The target is the molybdopterin synthase sulfur carrier subunit from Singulisphaera.

Target sequence: MQLTIRLFALAKQKAGRPEITLELPESATVAHLRQEIARTCPELAPLVSSLMVAINSEYADDQRSIKAGEEIALIPPVSGGTPLDQRNPQTLTSLPSRF

Starting minibinder: SEEEALESFLEPLEYFMRQAARREGGREEFDVEELIRRIYRRIREYYEEYPDDRKAFFRAVIRLMRRVVEKHPRLMRFFERREEQLREYIERQQ

Modelled complex:
Amino acid sequence: MQLTIRLFALAKQKAGRPEITLELPESATVAHLRQEIARTCPELAPLVSSLMVAINSEYADDQRSIKAGEEIALIPPVSGGTPLDQRNPQTLTSLPSRF
Amino acid sequence: SEEEALESFLEPLEYFMRQAARREGGREEFDVEELIRRIYRRIREYYEEYPDDRKAFFRAVIRLMRRVVEKHPRLMRFFERREEQLREYIERQQ
């Protein structure tokens, strides 16, 4: 089954796009999804264990089976950024532009 | 950064609000966009109200979003996990 995975925040930034698509066997679990993401999108591999998976707007554990057509999203923890970006000195004292 | 924390808190909530409205269809899709605009306007007002008190700003944002999602049990459960993480982030920023 083909899955479309919604990305946010740092995950979207690292992938360079708001969604990724991948293939999994029918009834694959969230654990299988994490493995396939790490394999097919290396930019996300360092993050994948820290990302929560939401299915139909609810958090799902790794044992949850995925059905075709379900809405899947990767939810990063709430955080202010990564230490690796320290050379980018923009310390924001203002709201993001979308506000 | 605080901008990144605010984005990571709000962006998934906004998306799920839109997805819920799409499942209802019709007027709900229009109404959700108006609600999101009011939320952003309110957050901007809070930012101006607490220019030197970042914790007060974030607490106001949390309080606003709780009122928005509490009528929707699925969103409320999702929100509770996000709220915990944002509060932890705020405490670490001291």

All structures here are computed rather than measured, so every effect on binding is a prediction.

Checked in silico, E3R/R23D looks like a downgrade for the binder. Both swaps lie in helix 1. R3 keeps the contact with target P96 and adds L95, but D23 gives up the salt bridge to target E71, which binder R22 takes over. Binder E7 also loses its salt bridge to target R98. Placing an acid near E71 may be unfavorable, though neither swap is tested alone.

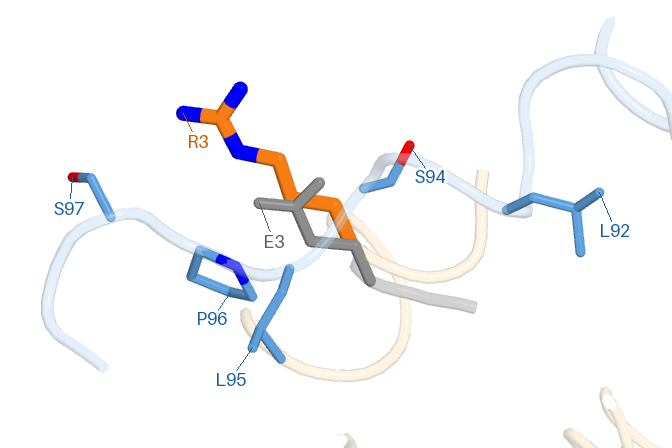
E3R beside target L92 and S94 to S97, with the old side chain gray, the new one orange and target residues blue. The close-ups each come from a single predicted structure, whose polar contacts are dashed; the description keeps to bonds found in a majority of the models.

The Q19R/Q85V mutant shows poorer predicted binding than the starting design. In helix 1, R19 turns a hydrogen bond with target E71 into a salt bridge. In helix 4, V85 still touches target V78 but loses P77, and its nonpolar side chain cannot make glutamine's hydrogen bond to the V78 backbone. The new charge pair apparently does not compensate.

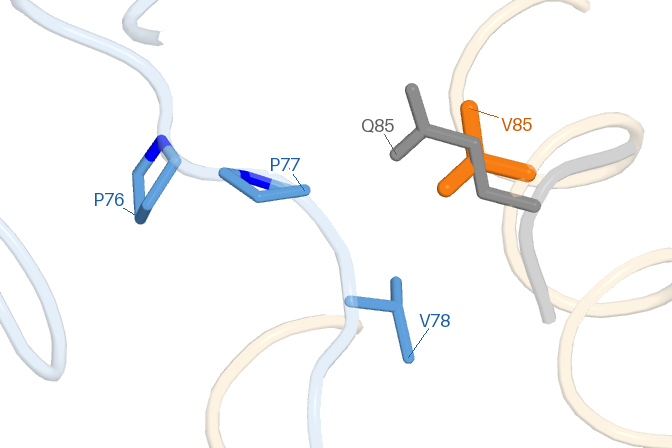
Q85V with target P76, P77 and V78.

Against the best design so far, still the starting one, E4A/F9M is predicted to weaken binding. Both swaps loosen the fit of helix 1 against one target loop. A4 stays next to target G80 but drops the hydrogen bond to the G81 backbone, while flexible M9 only grazes target V78, where the phenylalanine ring rested.

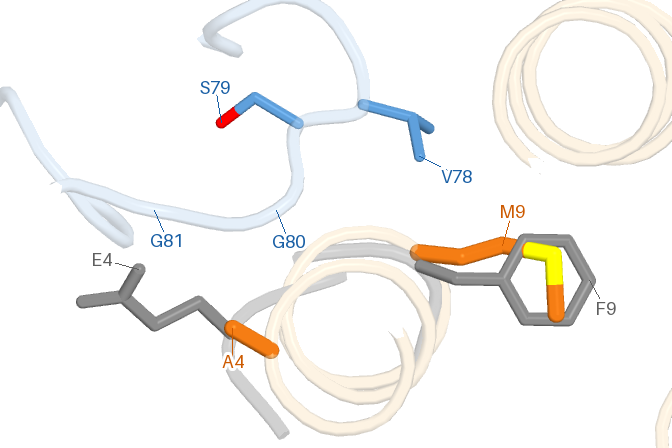
E4A/F9M alongside target V78 to G81.

In silico, E7Y/Q19S looks like a step down. Binder E7 lies against target P96 and pairs with R98, whereas neutral Y7 leaves both for L95. The shorter S19 retains a hydrogen bond to target E71 without glutamine's packing. Either loss could contribute, as could the contacts that binder R74 sheds with target N56 and S57.

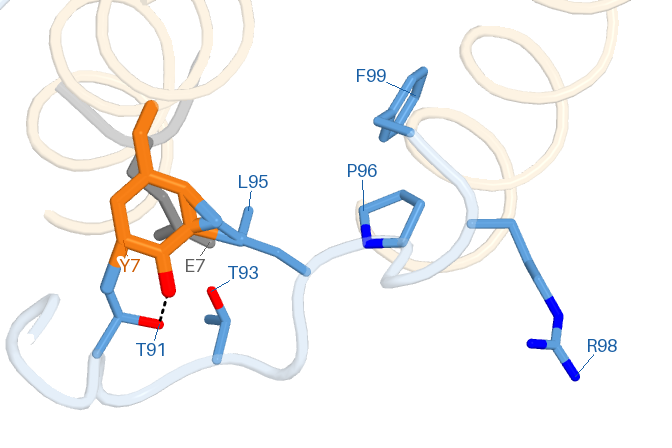
E7Y among target T91, T93, L95, P96, R98 and F99.

The P12G/L86I mutant shows far poorer predicted binding. In the starting design, P12 in helix 1 sits against target F8, and L86 in helix 4 against target V78. The mutant cannot be placed reliably, so there are no new contacts to explain the result. Glycine removes a rigid nonpolar ring and isoleucine branches closer to the backbone, either of which might spoil a hydrophobic fit.

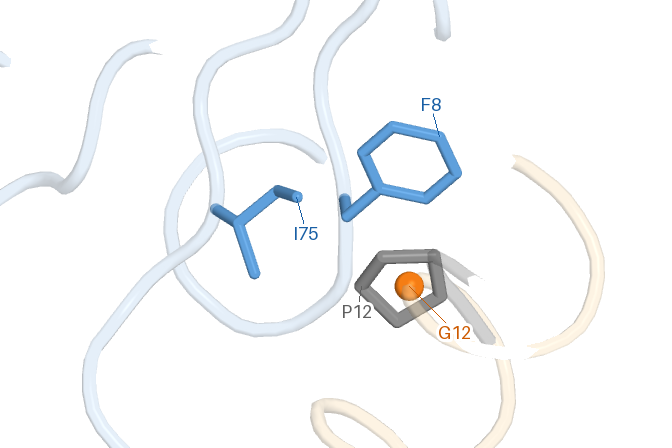
P12G with target F8 and I75.

Relative to the starting design, E3N/R74Y is predicted to make a poorer binder. N3 keeps target P96, adds L95 and hydrogen-bonds to the S94 backbone. In helix 4, however, Y74 finds no stable partner, whereas arginine hydrogen-bonds to the backbone of target N56, lies against S57 and forms a salt bridge with E58. Losing this network probably outweighs the additions at position 3.

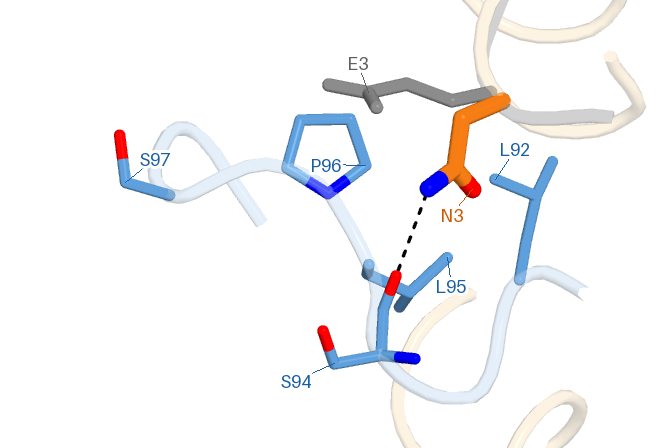
E3N next to target L92 and S94 to S97.

Checked by computation, E4D/I43L looks like a wash, and the starting design stays. D4 trades the hydrogen bond to the target G81 backbone for a salt bridge with R87, perhaps an even exchange. In helix 2, L43 meets target F99 as isoleucine does, although binder L10 loses touch with that ring.

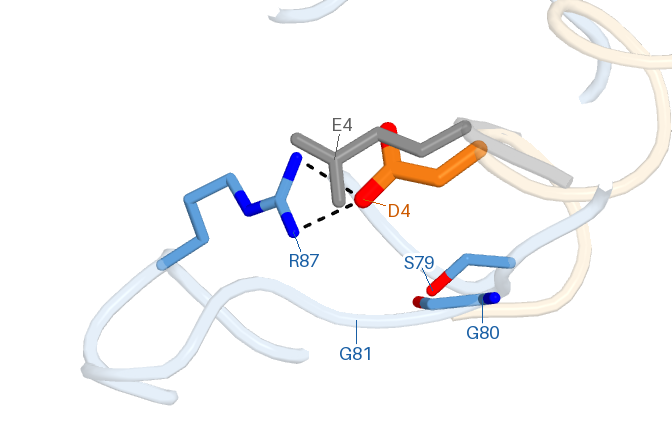
E4D with target S79, G80, G81 and R87.

The E4L/Q85E mutant shows better predicted binding and becomes the best design so far. L4 leaves target G80 and G81 for A9 and L10, a nonpolar patch suited to leucine. E85 keeps the hydrogen bond to the target V78 backbone that valine could not make, and binder A5 and S8 now also pack against V78. This added packing plausibly outweighs losses such as the salt bridge from binder E7 to target R98, but the two swaps cannot be credited separately.

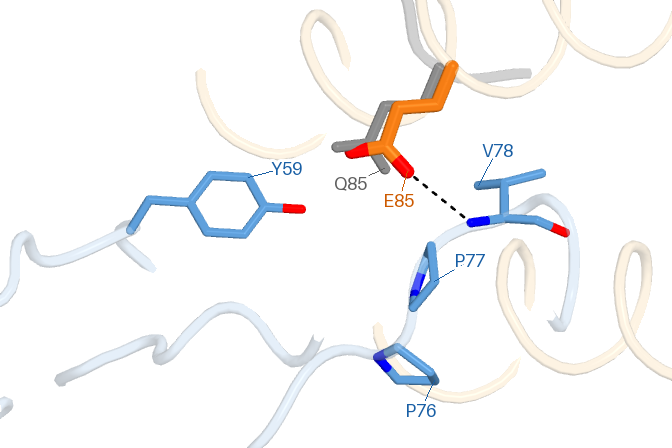
Q85E beside target Y59, P76, P77 and V78.

Against this new best design, E3R/Y15R is predicted to leave a far poorer binder. Before the swaps, binder E3 hydrogen-bonds to target S94, and Y15, further along helix 1, rests on target R6 and F8. No dependable binding arrangement emerges for the mutant. One possible cause is that R15 removes an aromatic partner for F8 while bringing positive charge near R6, though R3 may share the blame.

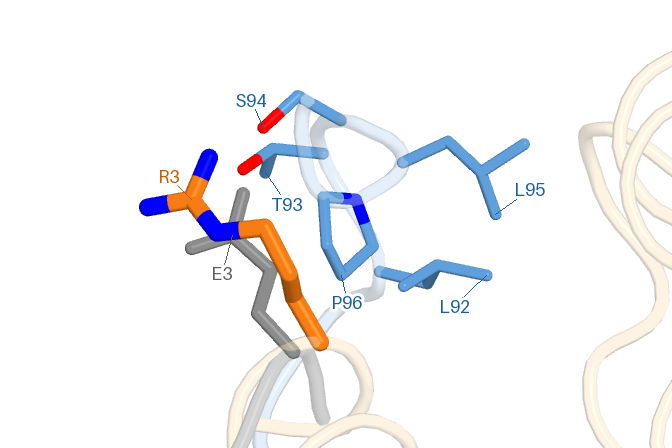
E3R, laid onto the earlier design's pose, with target L92 to P96.

In silico, S8D/F57E looks like a large downgrade. D8 in helix 1 moves from target V78 to P76, and binder A5 also loses V78. In helix 3, F57 touches target L92, but E57 has no lasting contact. Both swaps put charge where the target offers nonpolar surface, which probably costs hydration with no charge pair in return.

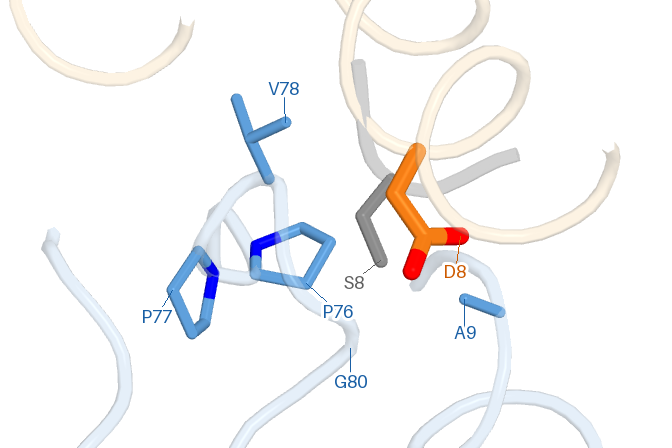
S8D among target A9, P76, P77, V78 and G80.

The Y47K/L86A mutant shows improved predicted binding, and both swaps are carried forward with E4L/Q85E. In helix 2, Y47 contacts target L92, S94 and L95 and hydrogen-bonds to the S94 backbone, while K47 keeps only L95. A86 still reaches target V78 despite its smaller size. Binder L6 and R44 lose contacts too, so the contacts do not explain the gain.

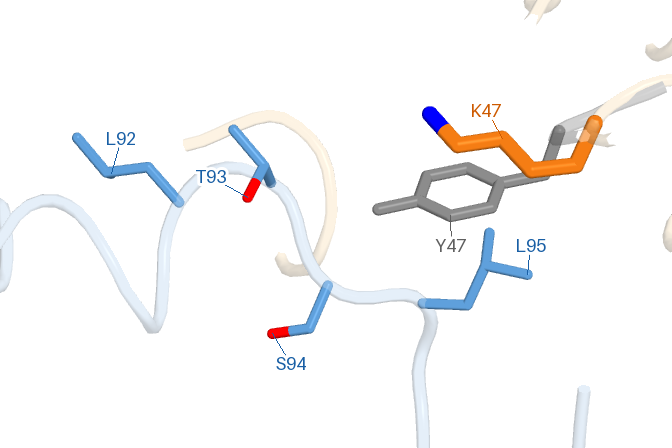
Y47K alongside target L92 to L95.

Compared with the updated best design, F16L/Y89L is predicted to bind far more weakly. F16 in helix 1 spans target A54, S57, A73 and I75, but L16 reaches only S57, leaving three nonpolar strand residues behind. In helix 4, L89 keeps target S79 and exchanges V78 for L92. Losing the broad phenylalanine ring is a likely cause, although this pair does not isolate it.

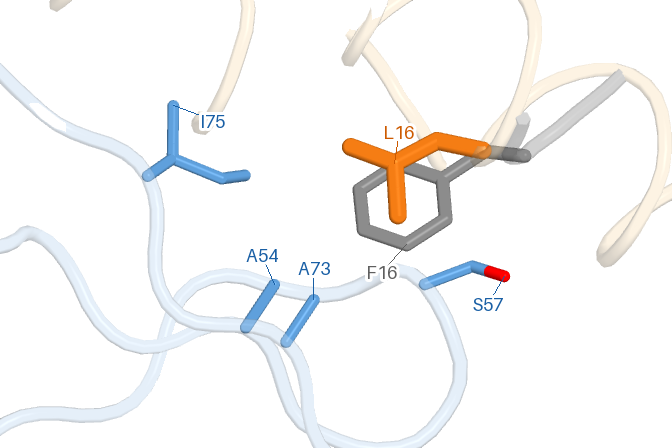
F16L with target A54, S57, A73 and I75.

Checked in silico, Y15W/Q19R looks like a downgrade. W15 keeps target F8 but leaves R6 for E71 and A73, and binder F16 loses A73. Binder R19 and R22 gain salt bridges to target E71 as R23 loses its own. The bulky indole may crowd F16, and the arginines may simply compete for one carboxylate.

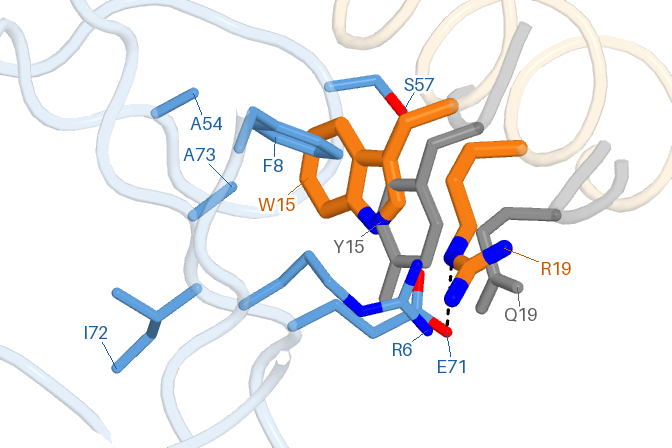
Y15W/Q19R among target R6, F8, A54, S57 and E71 to A73.

The Y15W/F58L mutant shows weaker predicted binding. This time W15 holds both target R6 and F8 while adding E71 and A73, yet binder F16 again loses A73. In helix 3, L58 gives up phenylalanine's marginal contact with target V78. The repeated change at F16 suggests that tryptophan gains its contacts at its neighbor's expense, though it is never tested alone.

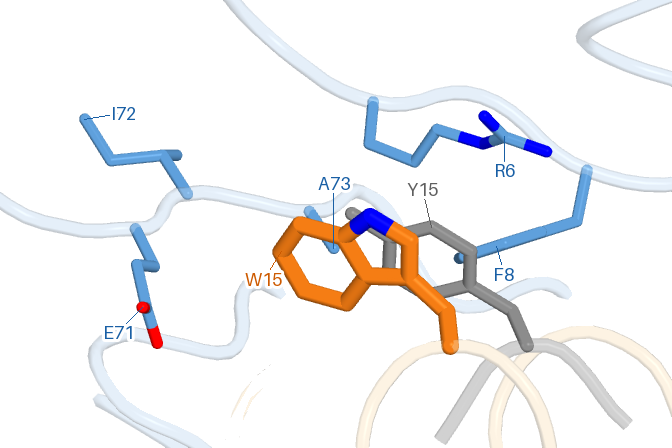
Y15W beside target R6, F8 and E71 to A73.

Against the best design so far, E3D/L4F is predicted to leave binding about the same, and it is not kept. The shorter D3 lets go of target L95 and P96. F4 retains leucine's contacts with target A9, L10 and G80 and adds Q13, and the binder shifts on the target. The gains and losses may cancel, or both may matter little.

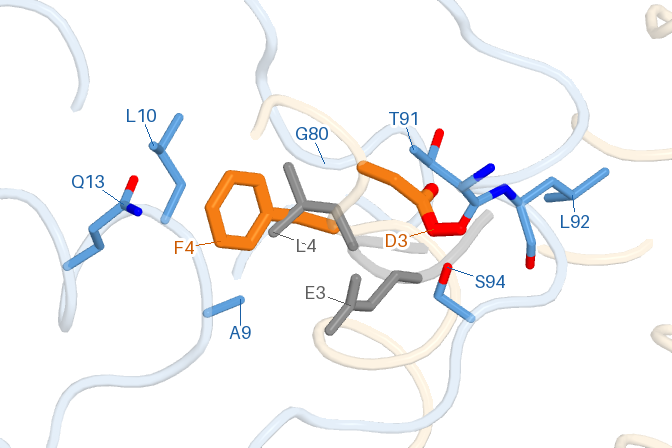
E3D/L4F with target A9, L10, Q13, G80, T91, L92 and S94.

By computation, R81E/E85V looks like a step backward. In helix 4, E81 stays against target Y59 and adds a hydrogen bond to it, while V85 keeps target V78 but loses P77, as it did earlier. Despite new hydrogen bonds to the target backbone elsewhere, binder F16 loses target A73 and binder R74 loses its bond to target N56. Valine may be too short here, and an acid at 81 may be ill suited to the helix face that meets target E58.

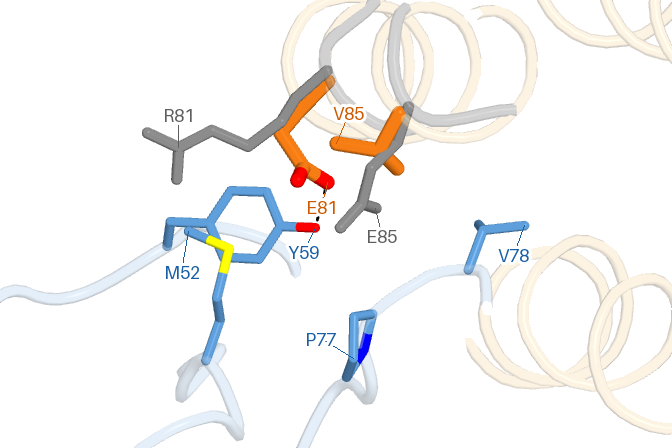
R81E/E85V with target M52, Y59, P77 and V78.

The best design overall carries E4L/Y47K/Q85E/L86A. Its interface is modeled with confidence, and its predicted binding is far better than that of the starting design.

Final sequence: SEELALESFLEPLEYFMRQAARREGGREEFDVEELIRRIYRRIREYKEEYPDDRKAFFRAVIRLMRRVVEKHPRLMRFFERREEEAREYIERQQ

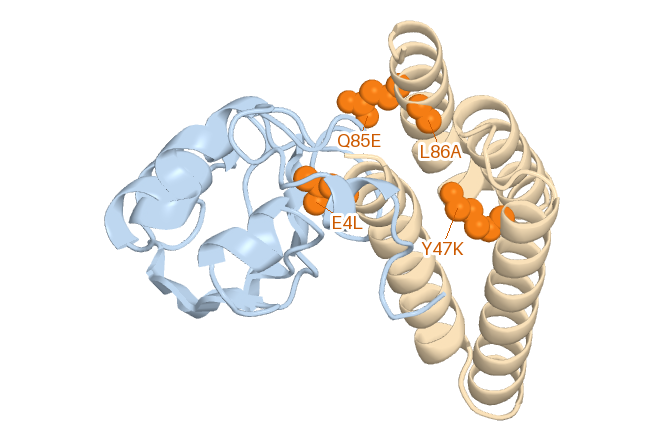
The whole final complex, with the target pale blue, the binder pale orange and side chains that differ from the start as orange spheres.

For this target, the predictions favor nonpolar packing bordered by complementary charges, although each preference is inferred from paired swaps. Helix 1 does best with leucine, or perhaps phenylalanine, at position 4 for target A9 and L10, with P12 and Y15 around target F8, and with F16 across target A54, A73 and I75. Around this core, the favored design pairs binder Q19 and R23 with target E71, and binder R74 and R77 with target E58. Near target P77 and V78, a longer polar side chain such as glutamate suits position 85, and alanine suffices at 86. Helix 2 meets the target's tail through Y40, I43 and R44 at target F99, and position 47 need not be aromatic.

The predictions disfavor mutants that shrink P12 or F16, put arginine or tryptophan at 15, remove the arginine at 23 or 74, place arginine at 19 or valine at 85, or bring acids to the nonpolar contacts at 8 and 57. An extra salt bridge or hydrogen bond is not expected to help reliably when established packing is lost along with it.